Mutations in a nanobody against an Actinoplanes DUF2795 protein

The target was a DUF2795 domain-containing protein from Actinoplanes.

Target sequence, possibly one domain of the protein: MNFGDMSFHGGIQNFGGQNTNTQNNYAAPGDQVRGLLTAIRDEHPDPSYADREIAAIRGEIADGTPEARGHVQSRLRQLAASAGSTRTVVEAAAAIGAIVAGHWPL

Starting nanobody, numbered sequentially rather than by an antibody scheme: QVQLQESGGGLVQAGGSLRLSCKASGIPVYAFSMTWYRQAPGKERELVALINLLGKTETVDSVKGRFTISRDNVQNTVYLEMNNLKPEDTAVYYCNAYRRRRGIDYWGQGTQVTVSS

Folding the sequences together gives this model.
Amino acid sequence: MNFGDMSFHGGIQNFGGQNTNTQNNYAAPGDQVRGLLTAIRDEHPDPSYADREIAAIRGEIADGTPEARGHVQSRLRQLAASAGSTRTVVEAAAAIGAIVAGHWPL
Amino acid sequence: QVQLQESGGGLVQAGGSLRLSCKASGIPVYAFSMTWYRQAPGKERELVALINLLGKTETVDSVKGRFTISRDNVQNTVYLEMNNLKPEDTAVYYCNAYRRRRGIDYWGQGTQVTVSS
């Protein structure tokens, strides 16, 4: 699998100052991360563990500091490492990692 | 309330091209492994092309180099570009979104592609 081939369309369309409440059809980076976290929750072989890690990731995203970014990356690695043979979890974790690397804070 | 809606099928001469679309509502296409399948009369449904959550694509050998799957996350749509079409490509083409552990298996209604010789 080649992570450099990832397709990402979450273009920044938050124009007109912080008017984010009128553009809810568009695939912003935060929306993509939320959808990908749901994919992890749905497919992780340990649902209770995944729920706790996802809640922690959401908290780190809300914190938004450089340290929180590192914590998100570490938790994603742990989610992927615990995924067994579930490719969806590994793919989603990698996709989130790439988004967070390029778009922080979210 | 999840819907996958295929379009773009039709009748085309051999050697021609079509672009199929699968518009999704109720799910974000980037968070699923999205697959095109096809089913010819009297045959089992077969995988044609897949795009995974990383945007990596796979195609079956019989269509490699002729068909391209792609995804537009803003339009929430998956495409199948079909070039150099052959009569053996005649089939109903289906879009699929799948999650194994949750038993999620969404299908569209299909779009007919007919390639005349």

All structures and binding outcomes here were predicted by computation, and none came from an assay.

Binding was examined for the Leu54Ile/Arg102Lys mutant, and the prediction was a gain over the starting design. In the binder's CDR2, Leu54 had rested against target Glu91, Ala94 and Ala95, whereas Ile54 kept only Glu91. In CDR3, Arg102 had formed a salt bridge with target Asp42 but sat near the like charge of target Arg41. Lys102 lay against Asp42 without that bridge, and its backbone hydrogen-bonded to target Glu43. The binder also shifted, bringing its Val74 onto target Ala27. Relief of repulsion may have helped, though neither mutation was tested alone. This mutant became the reference, the design on which mutations were made and against which they were judged.

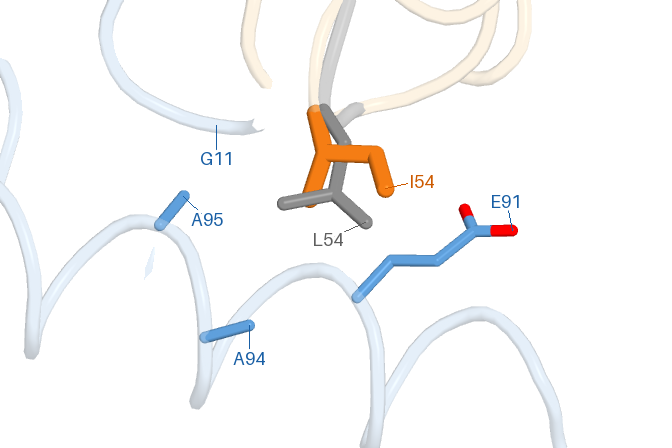
Leu54Ile with the old binder laid onto the new pose, showing the old side chain in gray, the new in orange, and target residues including Glu91, Ala94 and Ala95 in blue. The close-ups each come from a single predicted structure, whose polar contacts are dashed; some don't hold up in repeat predictions, and the text doesn't count them.

What Tyr30Phe/Ala31Val did to predicted binding was weaken it greatly. In CDR1, Phe30 preserved the ring's contacts with target Tyr26, Gln32 and Leu36 but lost the hydrogen bond to the backbone of target Asp31. Val31 pressed on target Gly35 and Leu36, which alanine had only grazed. The binder moved, its Leu53 leaving target Thr88 and its Lys102 gaining a salt bridge with target Asp42. The missing hydroxyl or the added bulk could have been responsible. The reference was kept.

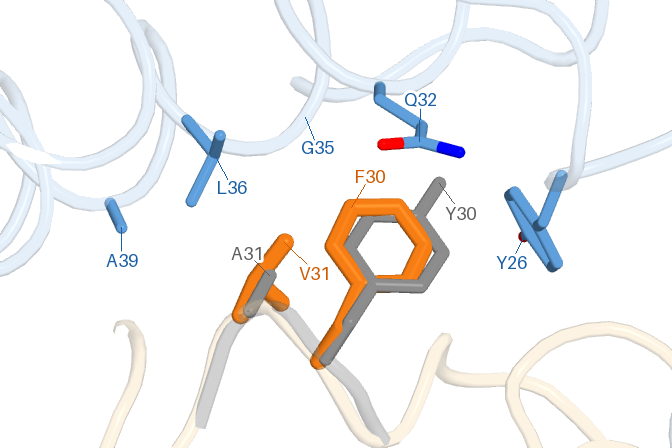
Tyr30Phe/Ala31Val near target Tyr26, Gln32, Gly35 and Leu36, with the old binder laid onto the new pose.

Note on Ile54Ala/Lys56Asn/Arg100Pro: it improved predicted affinity. Binder Ala54 still reached target Glu91, suggesting that a larger side chain was unnecessary, and position 56 had no stable contact before or after. Pro100 gave up arginine's backbone hydrogen bond to target Glu43 and only brushed Glu43 and Thr88. In the adjusted pose, binder Glu58 gained a salt bridge with target Arg87. That bridge, or a stiffer CDR3, may have outweighed the lost bond. All three mutations went into the new reference.

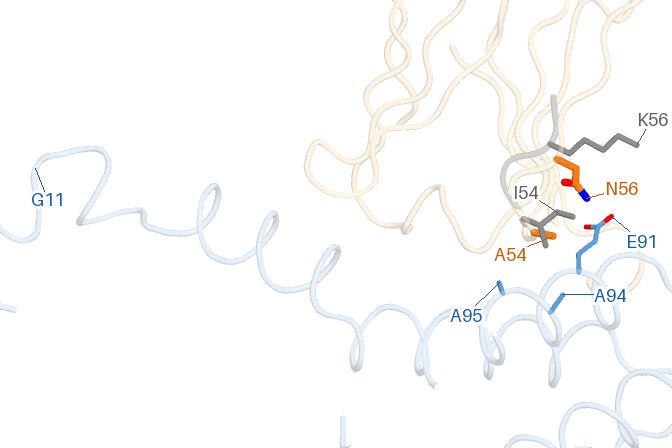
Ile54Ala and Lys56Asn with target Gly11, Glu91, Ala94 and Ala95.

The Leu53Trp/Lys102Asn mutant was predicted to be far less able to bind. Binder Leu53 had nestled among target Leu36, Thr88, Glu91 and Ala92, while binder Lys102 had engaged target Asp42 and Glu43. The mutant could not be placed reliably on the target, so its contacts were unknown. Tryptophan may have been too large for the leucine's site. Neither mutation was retained.

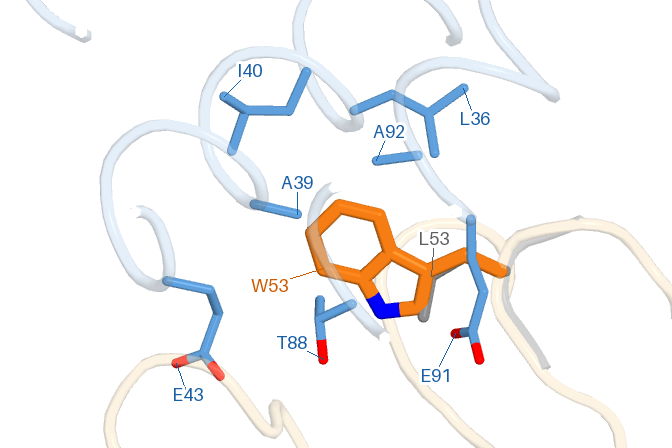
Leu53Trp laid onto the reference pose, among target Leu36, Ala39, Thr88, Glu91 and Ala92.

Gly26Ile/Leu53Ile seemed to diminish computed affinity sharply. Binder Ile53 kept target Glu91 and Ala92 but lost Leu36 and Thr88, suggesting that side-chain branching mattered even at equal size. Binder Gly26 had lightly touched target Tyr26, and Ile26 found no lasting partner. As the pose changed, binder Pro28 and Tyr30 came off target Tyr26, and binder Val74 came off target Ala27. With two patches disturbed, either mutation could have caused the loss. The reference stood.

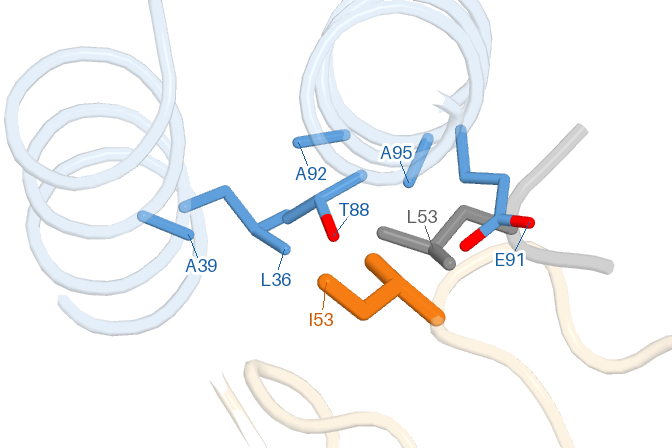
Leu53Ile with target Leu36, Thr88, Glu91 and Ala92.

As for Ile27Thr/Ala31Gly/Leu53Trp, the binder was predicted to end up binding much worse. Its Ile27 had only skimmed target Tyr26, and its Ala31 had skimmed target Gly35, Leu36 and Ala39, so Leu53 had the most contact to lose. No dependable complex emerged. Crowding by tryptophan was again plausible, although the CDR1 mutations could also have loosened their loop. The mutant was dropped.

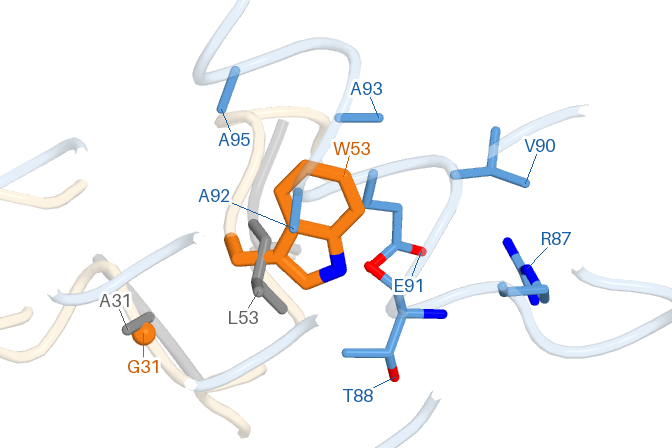
Leu53Trp and Ala31Gly laid onto the reference pose, with target Arg87, Thr88, Glu91 and Ala92.

For Pro28Val/Tyr30Lys/Leu53Tyr, the computed result was a large loss of binding relative to the reference. Binder Pro28 and Tyr30 had both leaned on target Tyr26, and Tyr30 had hydrogen-bonded to the target backbone at Tyr26, Asp31 and Gln32. The mutant removed both rings and put a bulkier, more polar side chain at binder position 53. Its placement was too uncertain to separate these effects, and it was set aside.

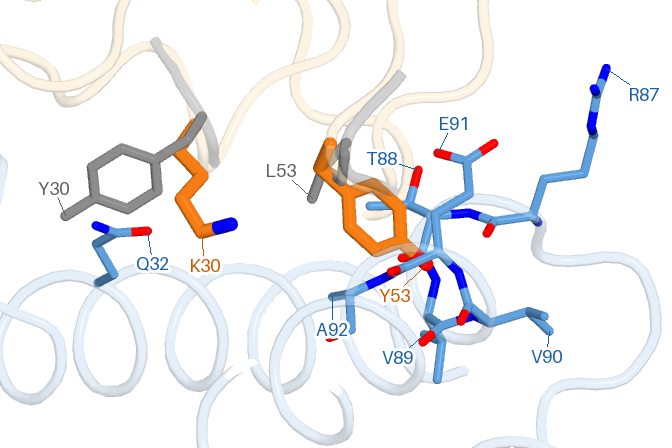
Leu53Tyr and Tyr30Lys laid onto the reference pose, with target Gln32, Thr88, Glu91 and Ala92.

The effect of Leu53Lys/Ile104Val on modelled binding was to weaken it severely. Binder Ile104 had made only glancing contact with target Asp42, making position 53 the likelier cause. Lysine might have looked like a partner for target Glu91, but it would also have brought a charge into the nonpolar space by target Leu36 and Ala92. No trustworthy pose was available to check this, and the reference was unchanged.

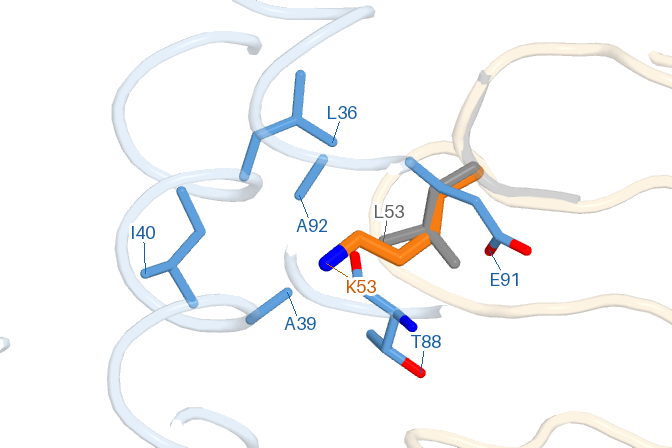
Leu53Lys laid onto the reference pose, among target Leu36, Thr88, Glu91 and Ala92.

Note on Gly26Asp/Leu53Lys/Ala54Tyr: it greatly weakened predicted affinity. Binder Gly26 had sat at the edge of target Tyr26, and binder Leu53 and Ala54 had both contacted target Glu91. The mutant had no well-defined binding position. Burying a lysine may again have been costly, and tyrosine may have crowded a spot where alanine sufficed. None of the three was carried forward.

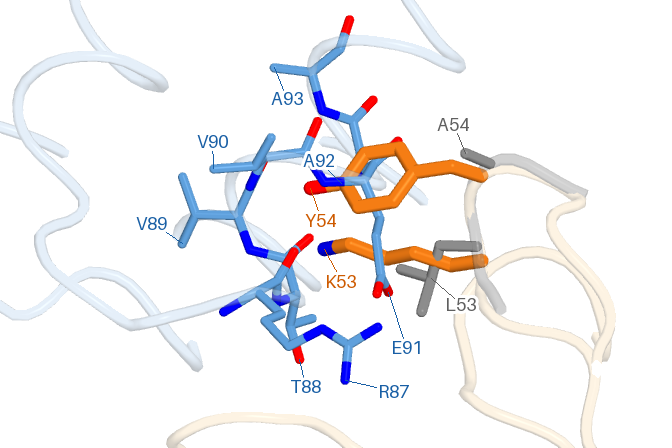
Leu53Lys and Ala54Tyr laid onto the reference pose, beside target residues Arg87 through Ala93.

Tyr30Phe/Ala31Val/Glu58Lys was expected to leave the nanobody much less able to bind. Binder Phe30 again kept the ring contacts but lacked tyrosine's hydrogen bonds to the target backbone, and Val31 again pressed on target Gly35 and Leu36. Reversing the charge at binder position 58 removed the salt bridge with target Arg87. The pose moved, and binder Arg99 no longer lay snugly against target Asp42. Since the CDR1 pair had already fared badly without Glu58Lys, the reversal's own cost was unclear. The reference remained.

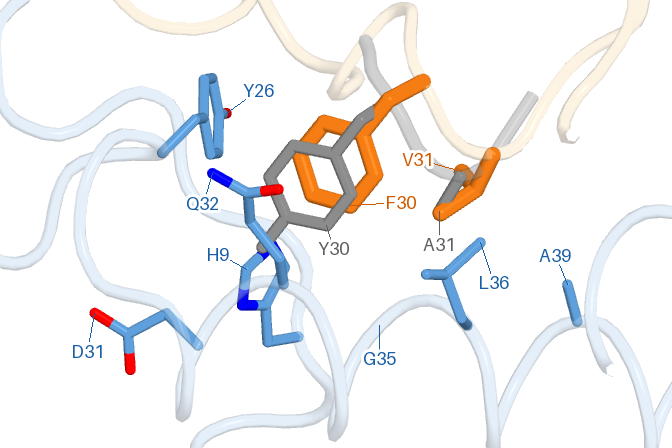
Tyr30Phe and Ala31Val with target Tyr26, Asp31, Gln32, Gly35 and Leu36.

Tyr30His/Arg99Asn/Lys102Tyr appeared to diminish predicted affinity steeply. Binder Arg99 had lain along target Ala39, Asp42 and Glu43 and formed a salt bridge with Asp42, and binder Lys102 had met the same acidic pair. No reliable arrangement was found for the mutant. Removing two positive charges probably reduced attraction there, and histidine may have been too short to reproduce the hydrogen bonds of Tyr30. The mutant was discarded.

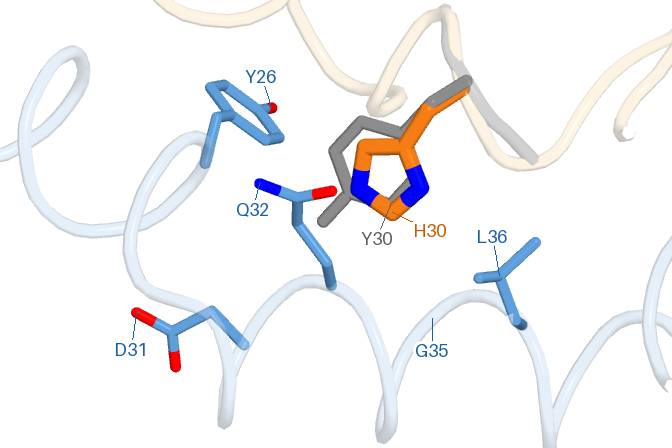
Tyr30His laid onto the reference pose, near target Tyr26, Asp31, Gln32 and Leu36.

With Tyr30Leu/Lys102Tyr, the nanobody ended up binding far worse in the prediction. Leucine offered neither the flat ring that had met target Tyr26, Gln32 and Leu36 nor a hydroxyl for the target backbone. Binder Tyr102 removed a positive charge beside target Asp42. Even with binder Arg99 intact, the complex was poorly defined, and both mutations were left behind.

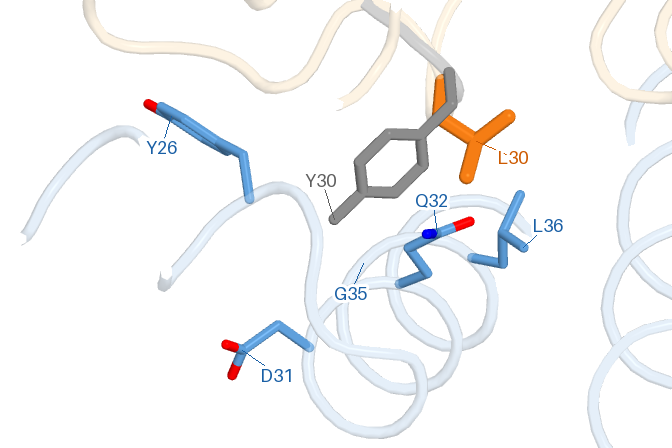
Tyr30Leu laid onto the reference pose, near target Tyr26, Asp31, Gln32 and Leu36.

Binding was computed for Ala31Gly/Arg101Gly, and the result was a heavy loss against the reference. Binder Arg101 had rested on target Glu43 and Pro45, hydrogen-bonding through its own backbone to Glu43 and also bonding to the backbone of Pro45. Glycine removed that side chain, as it did the methyl group of binder Ala31. The mutant found no convincing pose, perhaps because of lost contact and more flexible loops. The reference was retained.

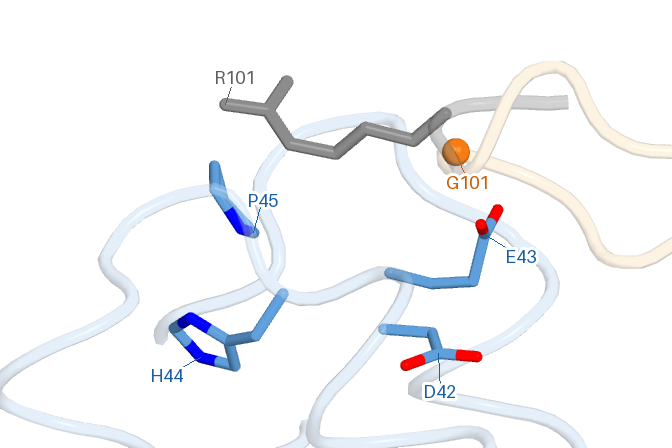
Arg101Gly laid onto the reference pose, with target Asp42, Glu43, His44 and Pro45.

What Glu58Gly/Arg101Asn did to expected binding was weaken it drastically. Binder Gly58 could not form a salt bridge with target Arg87, and binder Asn101 lacked the reach and charge that arginine had brought to target Glu43 and Pro45. Losing complementary charges at two separate patches was a plausible cause, but the new contacts could not be established. Neither mutation was kept.

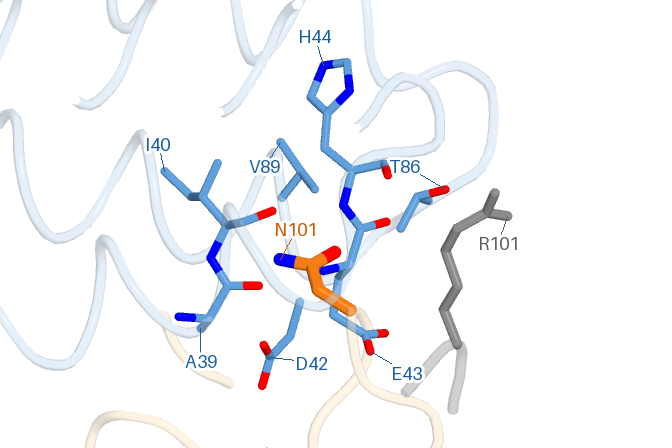
Arg101Asn laid onto the reference pose, with target Ala39, Asp42, Glu43 and His44.

Note on Tyr98Arg/Asp105Asn: it improved modelled affinity. Neither CDR3 position had a persistent target contact before or after, so direct contacts did not explain the gain. Both mutations made the loop more positive, which may have suited the acidic surface around target Asp42 and Glu43, although an effect on loop shape was also possible. The pair was adopted together as the new reference.

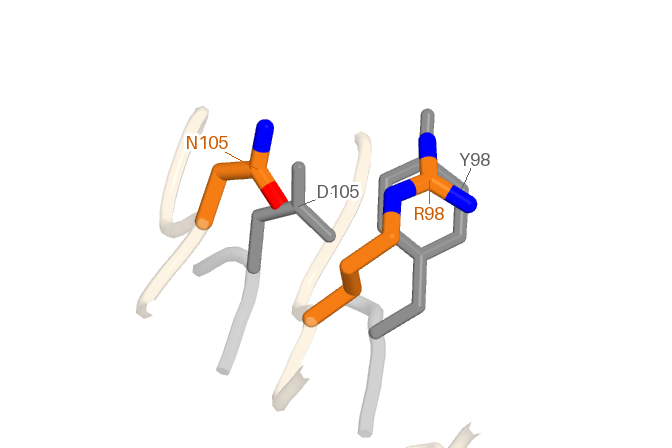
Tyr98Arg/Asp105Asn, with no target residue near enough to be drawn.

The Pro28Thr/Ala31Gly mutant was predicted to be far less able to bind than this reference. Binder Pro28 had sat against target Tyr26, which Thr28 only grazed. Binder Gly31 kept a faint contact with target Ala39 but lost those with Gly35 and Leu36. The binder shifted, and its Glu58 lost the salt bridge with target Arg87. Both mutations allowed more backbone freedom, which may have unsettled CDR1. They were not carried forward.

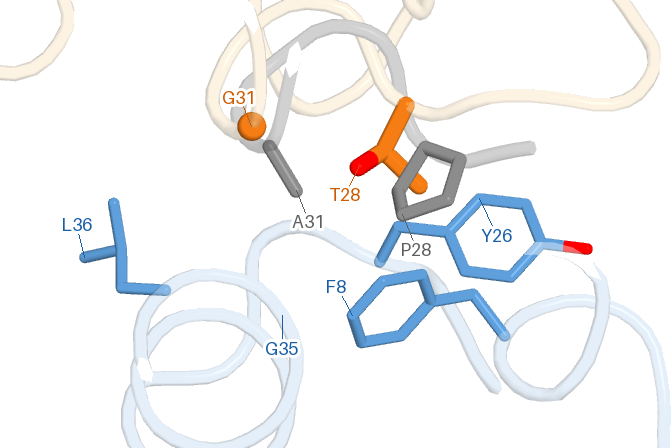
Pro28Thr/Ala31Gly with target Phe8, Tyr26, Gly35 and Leu36.

Leu53Phe/Ile104Leu seemed to diminish computed affinity by a wide margin. Binder Phe53 kept target Thr88, Glu91 and Ala92 but exchanged Leu36 for Ala39. Binder Leu104 brushed target Asp42 just as isoleucine had. The pose changed, and the salt bridge from binder Glu58 to target Arg87 was again lost, suggesting that the ring fitted only by displacing CDR2. The reference stood.

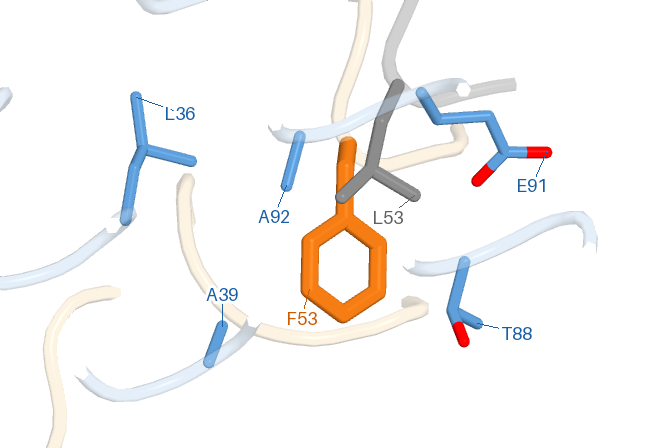
Leu53Phe with target Leu36, Ala39, Thr88, Glu91 and Ala92.

The best design overall was the reference reached with Tyr98Arg/Asp105Asn. It differed from the start by Leu54Ala/Lys56Asn/Tyr98Arg/Arg100Pro/Arg102Lys/Asp105Asn and was predicted to bind far better, with a confidently modelled interface.

Final sequence: QVQLQESGGGLVQAGGSLRLSCKASGIPVYAFSMTWYRQAPGKERELVALINLAGNTETVDSVKGRFTISRDNVQNTVYLEMNNLKPEDTAVYYCNARRPRKGINYWGQGTQVTVSS

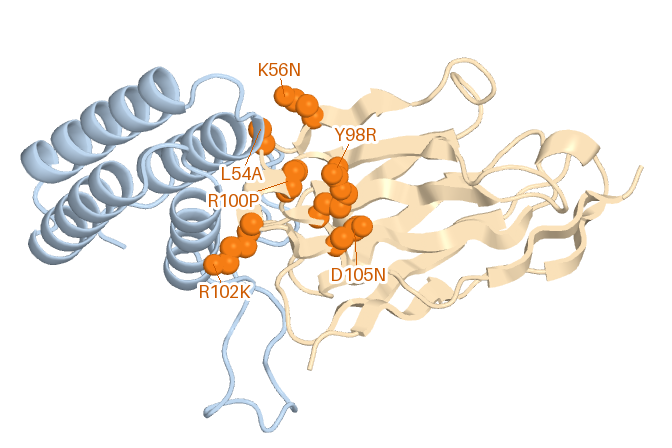
The whole final complex, with the target in pale blue, the binder in pale orange and the side chains that differ from the start as orange spheres.

The predictions favored a binder that engaged three patches of this target, though mutations always came in groups, so each preference was an inference. In CDR2, they favored leucine at binder position 53, seated among the target's helical residues Leu36, Thr88, Glu91 and Ala92. Beside it, binder Asn52 hydrogen-bonded to target Glu91, a small alanine sufficed at 54, and an acidic Glu58 paired with target Arg87.

In CDR1, they favored tyrosine at 30, with a ring for target Tyr26, Gln32 and Leu36 and a hydroxyl for the target backbone, and alanine at 31. Binder Pro28 and framework Asn76 also lay against target Tyr26. In CDR3, they favored a positive loop, with the long side chains of Arg99, Arg101 and Lys102 covering target Asp42, Glu43 and Pro45.

The changes to avoid, according to the predictions, were aromatic residues, isoleucine or lysine at binder position 53, replacement of Pro28 or Tyr30, valine or glycine at 31, and loss of charge at 58, 99, 101 or 102. The predicted gains all left these features in place and adjusted the residues around them.